# A nanobody against a DUF951 domain-containing protein

An arginine stands out at this site, on a strand that continues through a valine and three isoleucines, with a histidine-bearing loop and a short helix nearby. The target is a DUF951 domain-containing protein from Acholeplasmatales, and the binder is a nanobody. All structures and binding effects here come from computation, not experiment.

Target: MTKTIANYNLGDILEFKKLHPCGGKQWKVIRTGVDYKLECTTCKRVIIIPRIELAKKIKKIILQTEIPQ

Starting nanobody: QVQLVESGGGLVQAGGSLRLSCAASGRTSSLYQMGWFRQAPGKEREFVAAIYLRSGDTYYADSVKGRFTISRDNAKNTVYLQMNSLKPEDTAVYYCAAASYIALDPSESGDYEYWGQGTQVTVSS

Here is the predicted structure of the unmutated complex.
Amino acid sequence: MTKTIANYNLGDILEFKKLHPCGGKQWKVIRTGVDYKLECTTCKRVIIIPRIELAKKIKKIILQTEIPQ
Amino acid sequence: QVQLVESGGGLVQAGGSLRLSCAASGRTSSLYQMGWFRQAPGKEREFVAAIYLRSGDTYYADSVKGRFTISRDNAKNTVYLQMNSLKPEDTAVYYCAAASYIALDPSESGDYEYWGQGTQVTVSS
């Protein structure tokens, strides 16, 4: 059983189940809140997604920061 | 997991109107954004219009503002492009596109995950 992490922090690197059309699959959290802003680490384009929908897309967390944001 | 099917294209005289439809099927509850792009022979694909499916906010390329209207029918999982005052330079293959997130720049084709096959619009002078 794999539990989904409920909170994601600024600077986290998240791997999605599905590739971004640019071919990248890793996203940097650049804003937290009810909606998250994520920057594709490959092409640097930004998407906005609600927290609950974000949890459905994540395959795994690649890098998790522990600093307060 | 999402399929998009365009319809409504055809041949029309300059000054005329057409309404394009894009029906989405599959995991449509995950969609947050849909848009229309077009490509004329020998040109790069260009943005036409986009709509955020939750808020209903719309965005248009300058070249179509005031002439084209994008709209949605969430019950049918369908978006429309009403094209009025058509010009020969509107001649292109029109593509429907969708994403399961909100792209910060709705005009950036590289952020749309799903694409239809396209429908031809030809505007005769």

Numbering is sequential along each chain, not an antibody scheme. The nanobody's CDR3 makes most of the starting interface, pairing backbone to backbone with the target strand at Val46 and Ile48 and reaching Arg45, the Lys18–Pro21 loop and helical Lys57. Substitutions are always in the nanobody, and each mutant is compared with the parent sequence, meaning the best design so far.

## Gly110 to Val, Asp111 to Ser, Tyr112 to Val

This triple mutant is predicted to bind far worse. In the parent, Gly110 hydrogen-bonds through its backbone to target Arg45, Asp111 salt-bridges Arg45 and hydrogen-bonds to His20, and Tyr112 grazes Pro21. The mutant has no reliable pose. Losing the charge at 111 is a plausible cause, but the substitutions cannot be separated.

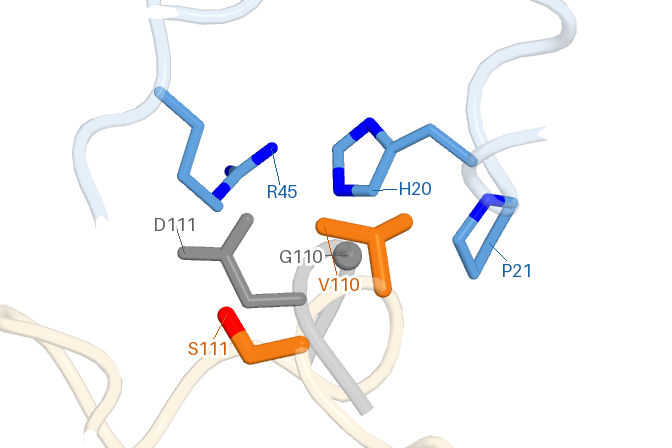
Gly110 to Val and Asp111 to Ser near His20, Pro21 and Arg45, with old side chains gray, new ones orange and target residues blue. Throughout, dashed lines are the polar contacts of just the one model drawn; the text goes by what most predictions agree on, which may be fewer bonds.

## Tyr101 to Ile

Grafting Ile101 onto the parent sequence greatly loosens its predicted grip. Tyr101 lies against target Ile47, and the mutant cannot be placed with confidence. Isoleucine is hydrophobic too, so the ring's reach or flatness probably matters.

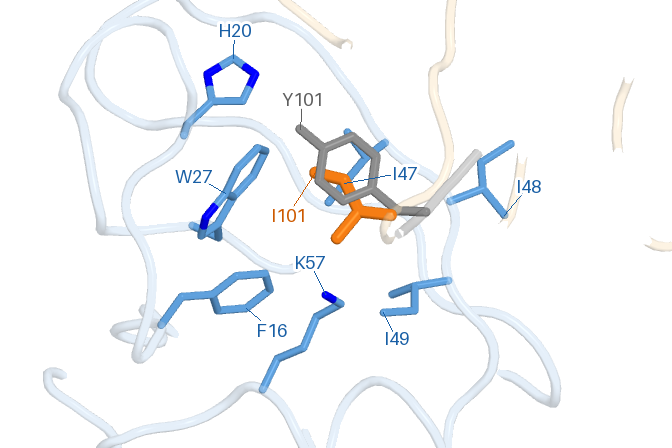
Tyr101 to Ile, laid onto the parent's pose, near target Ile47, Ile48 and Ile49.

## Leu104 to Asp

Asp104 seems to diminish computed affinity. Leu104 pairs with the backbone of target Val46 and packs against that residue. Aspartate offers less nonpolar surface, which may matter in this background, though the pose is too uncertain to say.

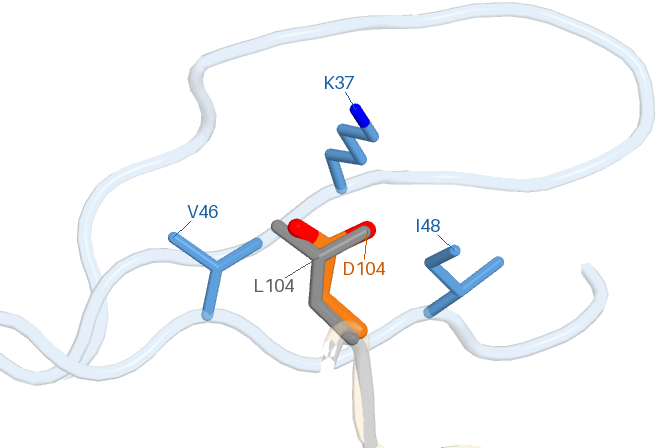
Leu104 to Asp beside target Lys37, Val46 and Ile48.

## Ser107 to Asp

With Asp107, predicted binding falls sharply. Ser107 has no steady contact to lose and the mutant has no dependable pose, so the contacts offer no explanation.

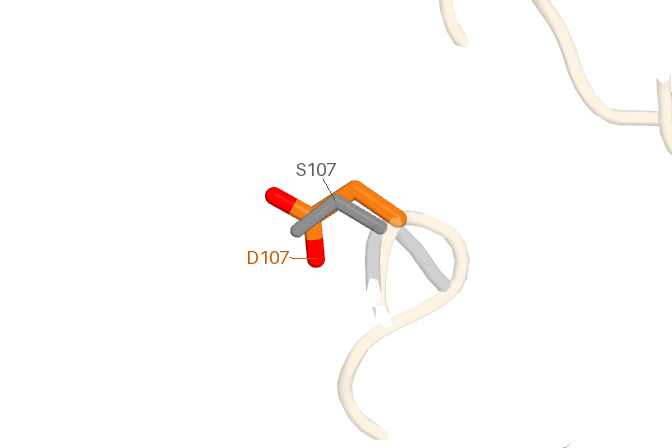
Ser107 to Asp, with no target residue close enough to draw.

## Ser100 to Glu, Leu104 to Asp, Gly110 to Val

Carrying these three substitutions, the modelled complex appears more stable, and this mutant becomes the parent sequence. Glu100 turns a hydrogen bond to target Lys57 into a salt bridge. Asp104 keeps leucine's backbone pairing and packing with Val46. Val110 trades glycine's backbone bond to Arg45 for one to His20, and packs against His20, Pro21, Cys22 and Arg45.

The new charge pair and packing could outweigh a cost at 104, but no substitution can be credited individually.

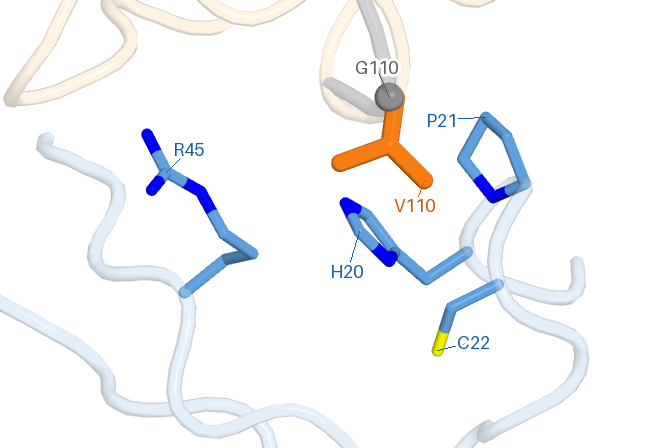
Gly110 to Val among target His20, Pro21, Cys22 and Arg45.

## Val110 to Glu

The Glu110 mutant is predicted to bind far worse and is dropped. Valine's packing against the target's His20–Cys22 loop gives way to an unsettled pose. Even with Arg45 nearby, this spot seems to prefer a compact nonpolar group to a carboxylate.

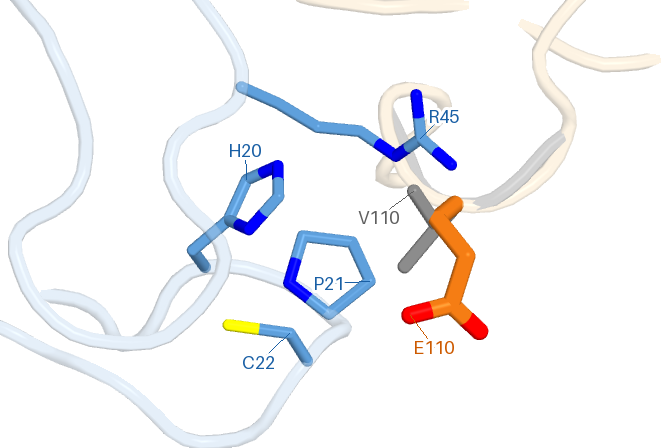
Val110 to Glu beside target His20, Pro21, Cys22 and Arg45.

## Glu113 to Arg

Putting Arg113 into the parent sequence weakens its modelled hold considerably. Glu113 forms a salt bridge with target Lys18, so the reversal would set two positive charges together. That repulsion may be why no convincing pose emerges.

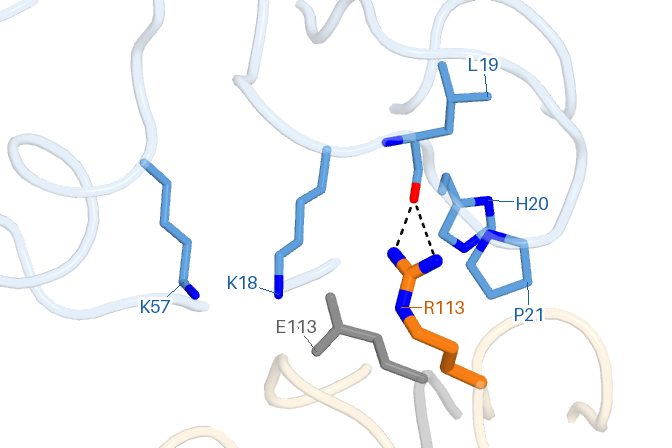
Glu113 to Arg near target Lys18, His20 and Pro21.

## Glu100 to Gly, Ala103 to Ile, Val110 to Gly

Together these seem to cut predicted affinity severely. The glycines remove the side chains that engage target Lys57 and the His20 loop, while isoleucine adds bulk where Ala103 only brushes Val46 and Ile47. The mutant lacks a reliable pose, and any of the three may contribute.

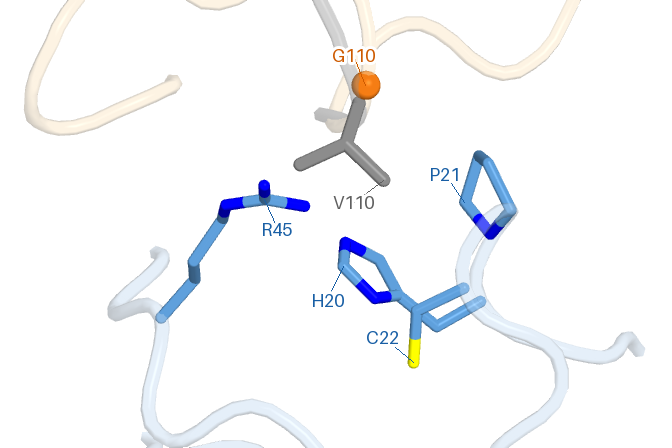
Val110 to Gly beside target His20, Pro21, Cys22 and Arg45.

## Asp111 to Thr

With Thr111, computed binding drops steeply. Asp111 engages both target His20 and Arg45. Threonine can still hydrogen-bond but cannot form a salt bridge, and the mutant finds no secure placement, which points to the carboxylate.

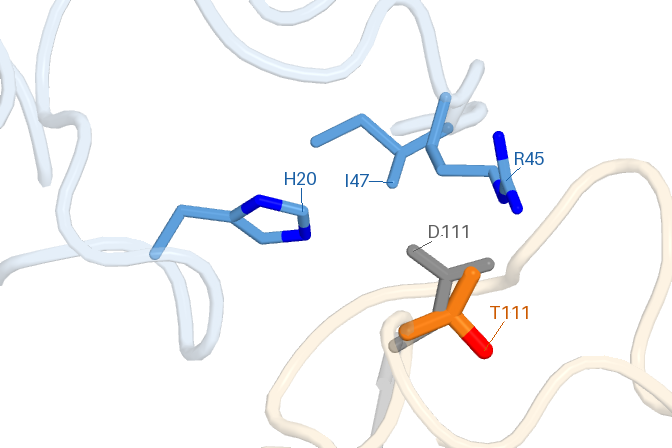
Asp111 to Thr near target His20, Arg45 and Ile47.

## Tyr101 to Val, Asp111 to His, Tyr112 to Leu

With this trio, the modelled complex appears far less stable. It gives up the ring that now covers target Ile47 and Ile49, the acid facing Arg45, and the tyrosine grazing Pro21. No trustworthy pose results, consistent with the single substitutions at 101 and 111.

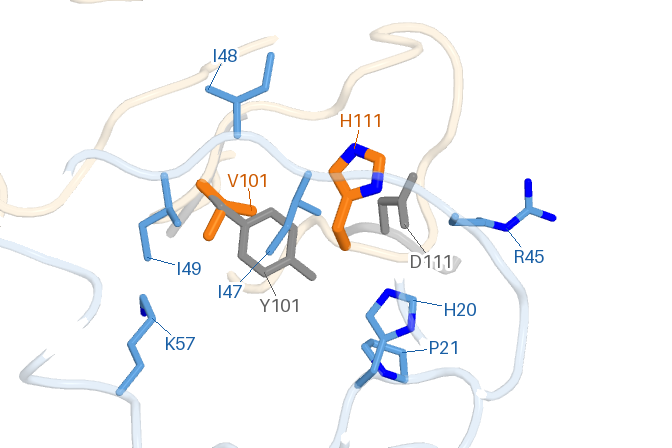
Tyr101 to Val and Asp111 to His near target His20, Arg45, Ile47 and Ile49.

## Ile102 to Lys, Tyr112 to Glu, Tyr114 to Arg

This mutant is expected to bind much worse. Ile102 pairs with and packs against target Ile48, Tyr112 has only its light touch on Pro21, and Tyr114 hydrogen-bonds to Lys18. Lysine on a hydrophobic strand and arginine beside Lys18 both look unfavorable, but without a credible pose this remains inference.

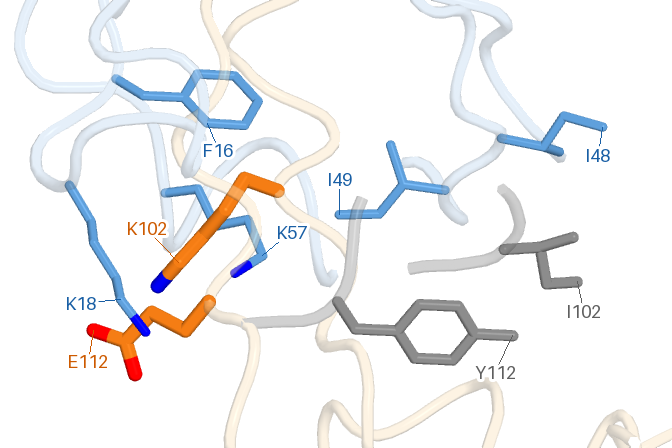
Ile102 to Lys and Tyr112 to Glu, laid onto the parent's pose, with target Lys18, Ile48 and Ile49.

## Glu100 to Ala, Ala103 to Ile, Asp105 to Glu

Grafting these onto the parent sequence loosens its predicted grip substantially. Ala100 holds target Lys57 only by a backbone hydrogen bond, Ile103 merely skims Val46, and Glu105 is as marginal at Arg45 as aspartate. Asp104 gains a salt bridge to Lys37, but Tyr101 loses Ile49 and Val110 loses Pro21. The missing Lys57 salt bridge and reduced packing may share the blame.

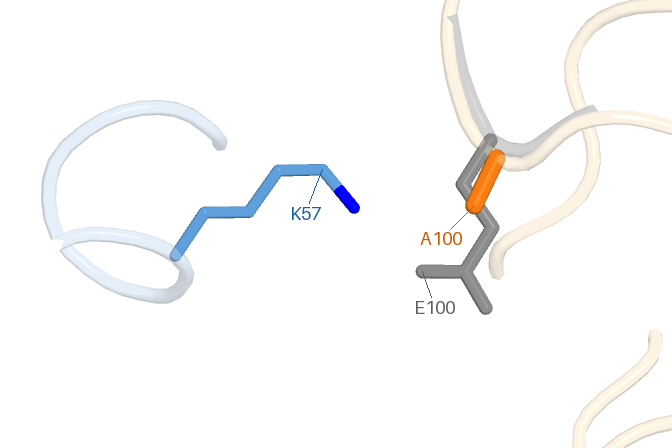
Glu100 to Ala beside target Lys57.

## Glu100 to Tyr, Tyr101 to Trp, Asp104 to Thr

This combination seems to lower computed affinity drastically. It removes the acid facing target Lys57, enlarges the ring over Ile47 and Ile49, and changes the residue paired with Val46. The pose is unresolved, and tryptophan's own effect cannot be isolated.

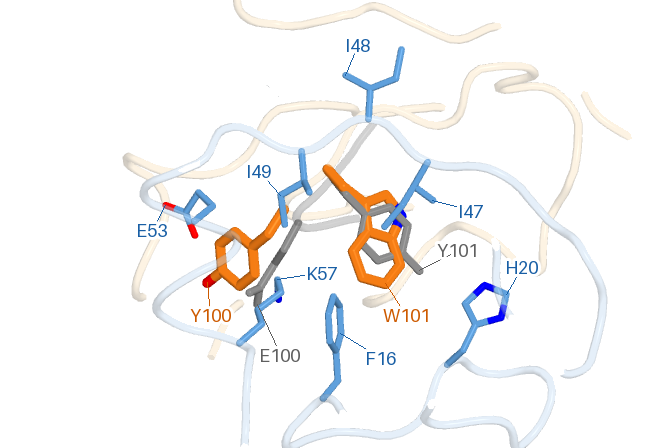
Tyr101 to Trp and Glu100 to Tyr near target Ile47, Ile49, Glu53 and Lys57.

## Asp105 to Val

With Val105, predicted binding goes up, and the substitution is carried forward. Both side chains only graze target Arg45. Elsewhere, Glu113 gains packing on Pro21 while Tyr101 loses Ile49. These contacts hardly explain the gain; perhaps valine's preference for an extended backbone helps beside the strand pairing.

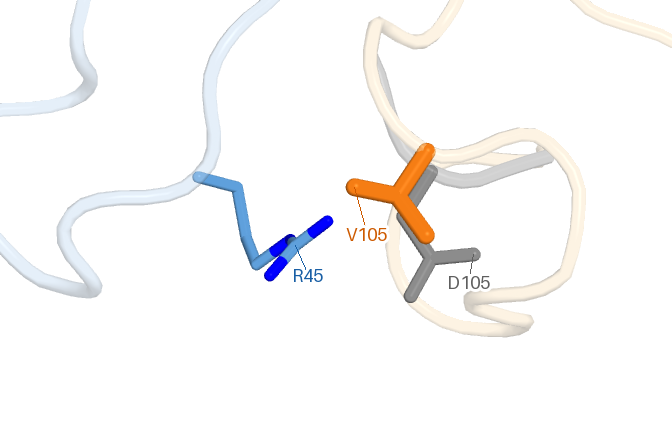
Asp105 to Val near target Arg45.

## Tyr32 to Val, Ile102 to Leu, Glu113 to Gln

Carrying these substitutions, the computed complex appears much less stable. Tyr32, in CDR1, packs against target Pro50 and Glu53 and hydrogen-bonds to the latter, whereas Val32 makes no lasting contact. Leu102 preserves the interactions with Ile48. Gln113 keeps Pro21 but loses the Lys18 salt bridge.

Glu100 picks up Lys18 and the Val105 backbone bonds to Arg45, apparently without compensating. Positions 32 and 113 are the likelier causes.

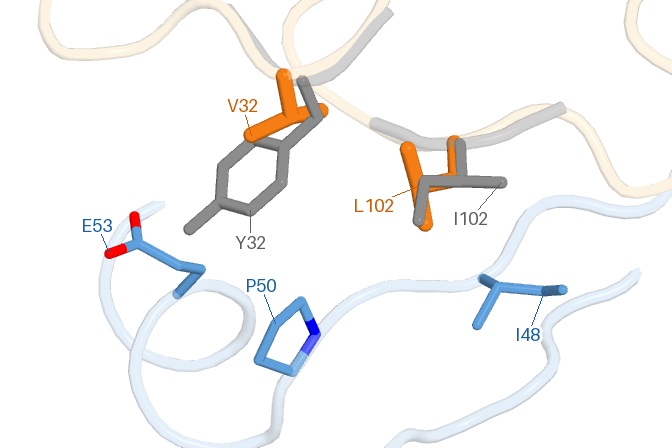
Ile102 to Leu and Tyr32 to Val beside target Ile48, Pro50 and Glu53.

## Asp111 to Lys

The Lys111 mutant is predicted to bind far worse. It puts a positive charge where aspartate pairs with target Arg45, and yields no firm pose. Every replacement tried at 111 removes the acid, and every such mutant fares badly.

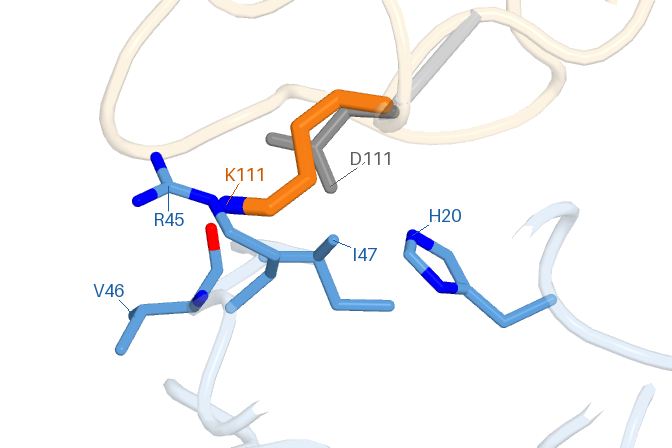
Asp111 to Lys, laid onto the parent's pose, near target His20 and Arg45.

## Tyr32 to Arg

Introducing Arg32 loosens the modelled grip. Arginine might have paired with target Glu53, but it scarcely reaches it, and tyrosine's hydrogen bond and packing on Pro50 disappear. A new salt bridge from Asp104 to Arg45 does not make up the difference. As with valine, the missing ring looks like the problem.

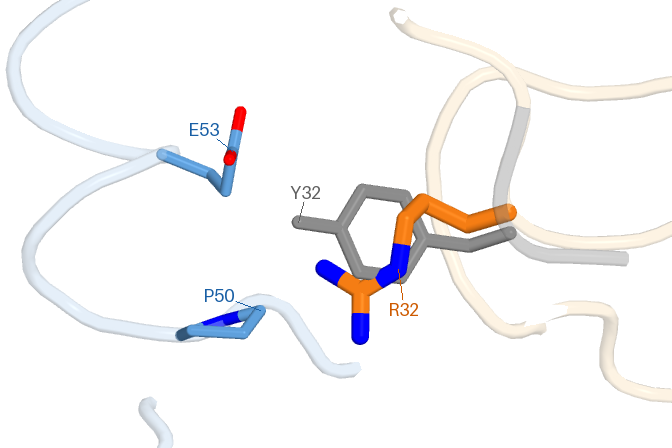
Tyr32 to Arg near target Pro50 and Glu53.

## Ser107 to Asp in the current parent

Asp107 now seems to enhance predicted affinity, and it joins the parent sequence. Where serine has no steady contact, aspartate forms a salt bridge with target Arg45, which also gains a backbone hydrogen bond from Val105. Asp111 loses its His20 bond and its packing on Arg45 but keeps its salt bridge.

The same substitution is strongly unfavorable in the starting design, so the intervening changes presumably position the loop to use it.

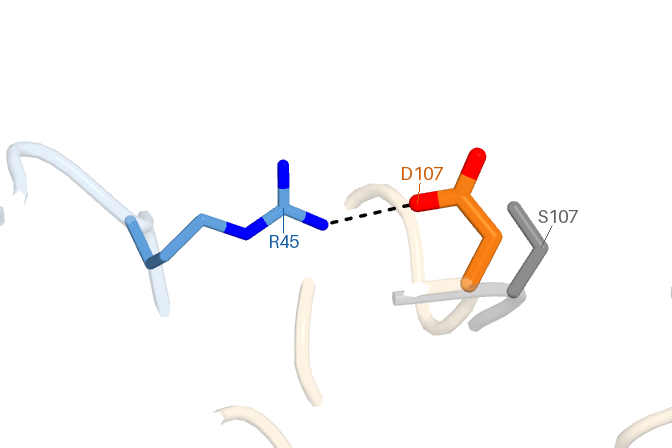
Ser107 to Asp beside target Arg45.

## Tyr52 to Arg

With Arg52, predicted binding stays about the same, and the parent sequence is retained. This CDR2 position goes from no steady contact to a glancing one with target Ile48. Asp104 gains a Lys37 salt bridge and Val110 loses Pro21, changes that may offset each other.

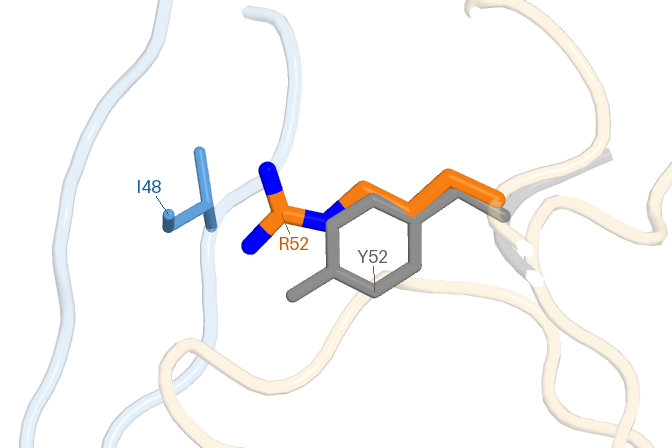
Tyr52 to Arg near target Ile48.

## What the target favors

The best design carries Glu100, Asp104, Val105, Asp107 and Val110. It is predicted to bind far better than the starting nanobody, with moderate confidence in the modelled interface.

Final nanobody: QVQLVESGGGLVQAGGSLRLSCAASGRTSSLYQMGWFRQAPGKEREFVAAIYLRSGDTYYADSVKGRFTISRDNAKNTVYLQMNSLKPEDTAVYYCAAAEYIADVPDESVDYEYWGQGTQVTVSS

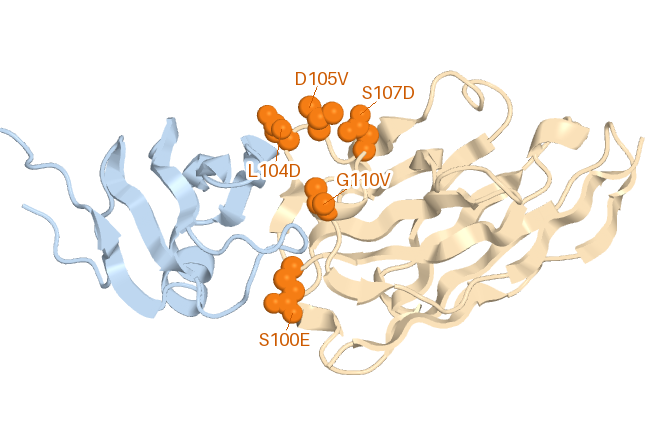
The final complex, with the target pale blue, the nanobody pale orange and side chains that differ from the start as orange spheres.

The predictions favor a CDR3 that pairs with the target strand, through binder positions 102 and 104, and surrounds it with well-placed acids. Asp111 and, in the later background, Asp107 serve target Arg45, while Glu100 meets Lys57 and Glu113 meets Lys18, which Tyr114 also hydrogen-bonds.

Between these charges, the models favor close packing: binder Tyr101 on target Ile47 and Ile49, Ile102 on Ile48, Tyr32 on Pro50 and Glu53, and Val110 against the His20–Cys22 loop.

They argue against removing the acid at 111, reversing the charge at 113, or giving up the rings at 32 and 101. Acid is not welcome everywhere, since valine is preferred to glutamate at 110 and to aspartate at 105. Asp104 is unfavorable alone and survives only as part of a combination, so, like Asp107, it needs judging in the loop that carries it.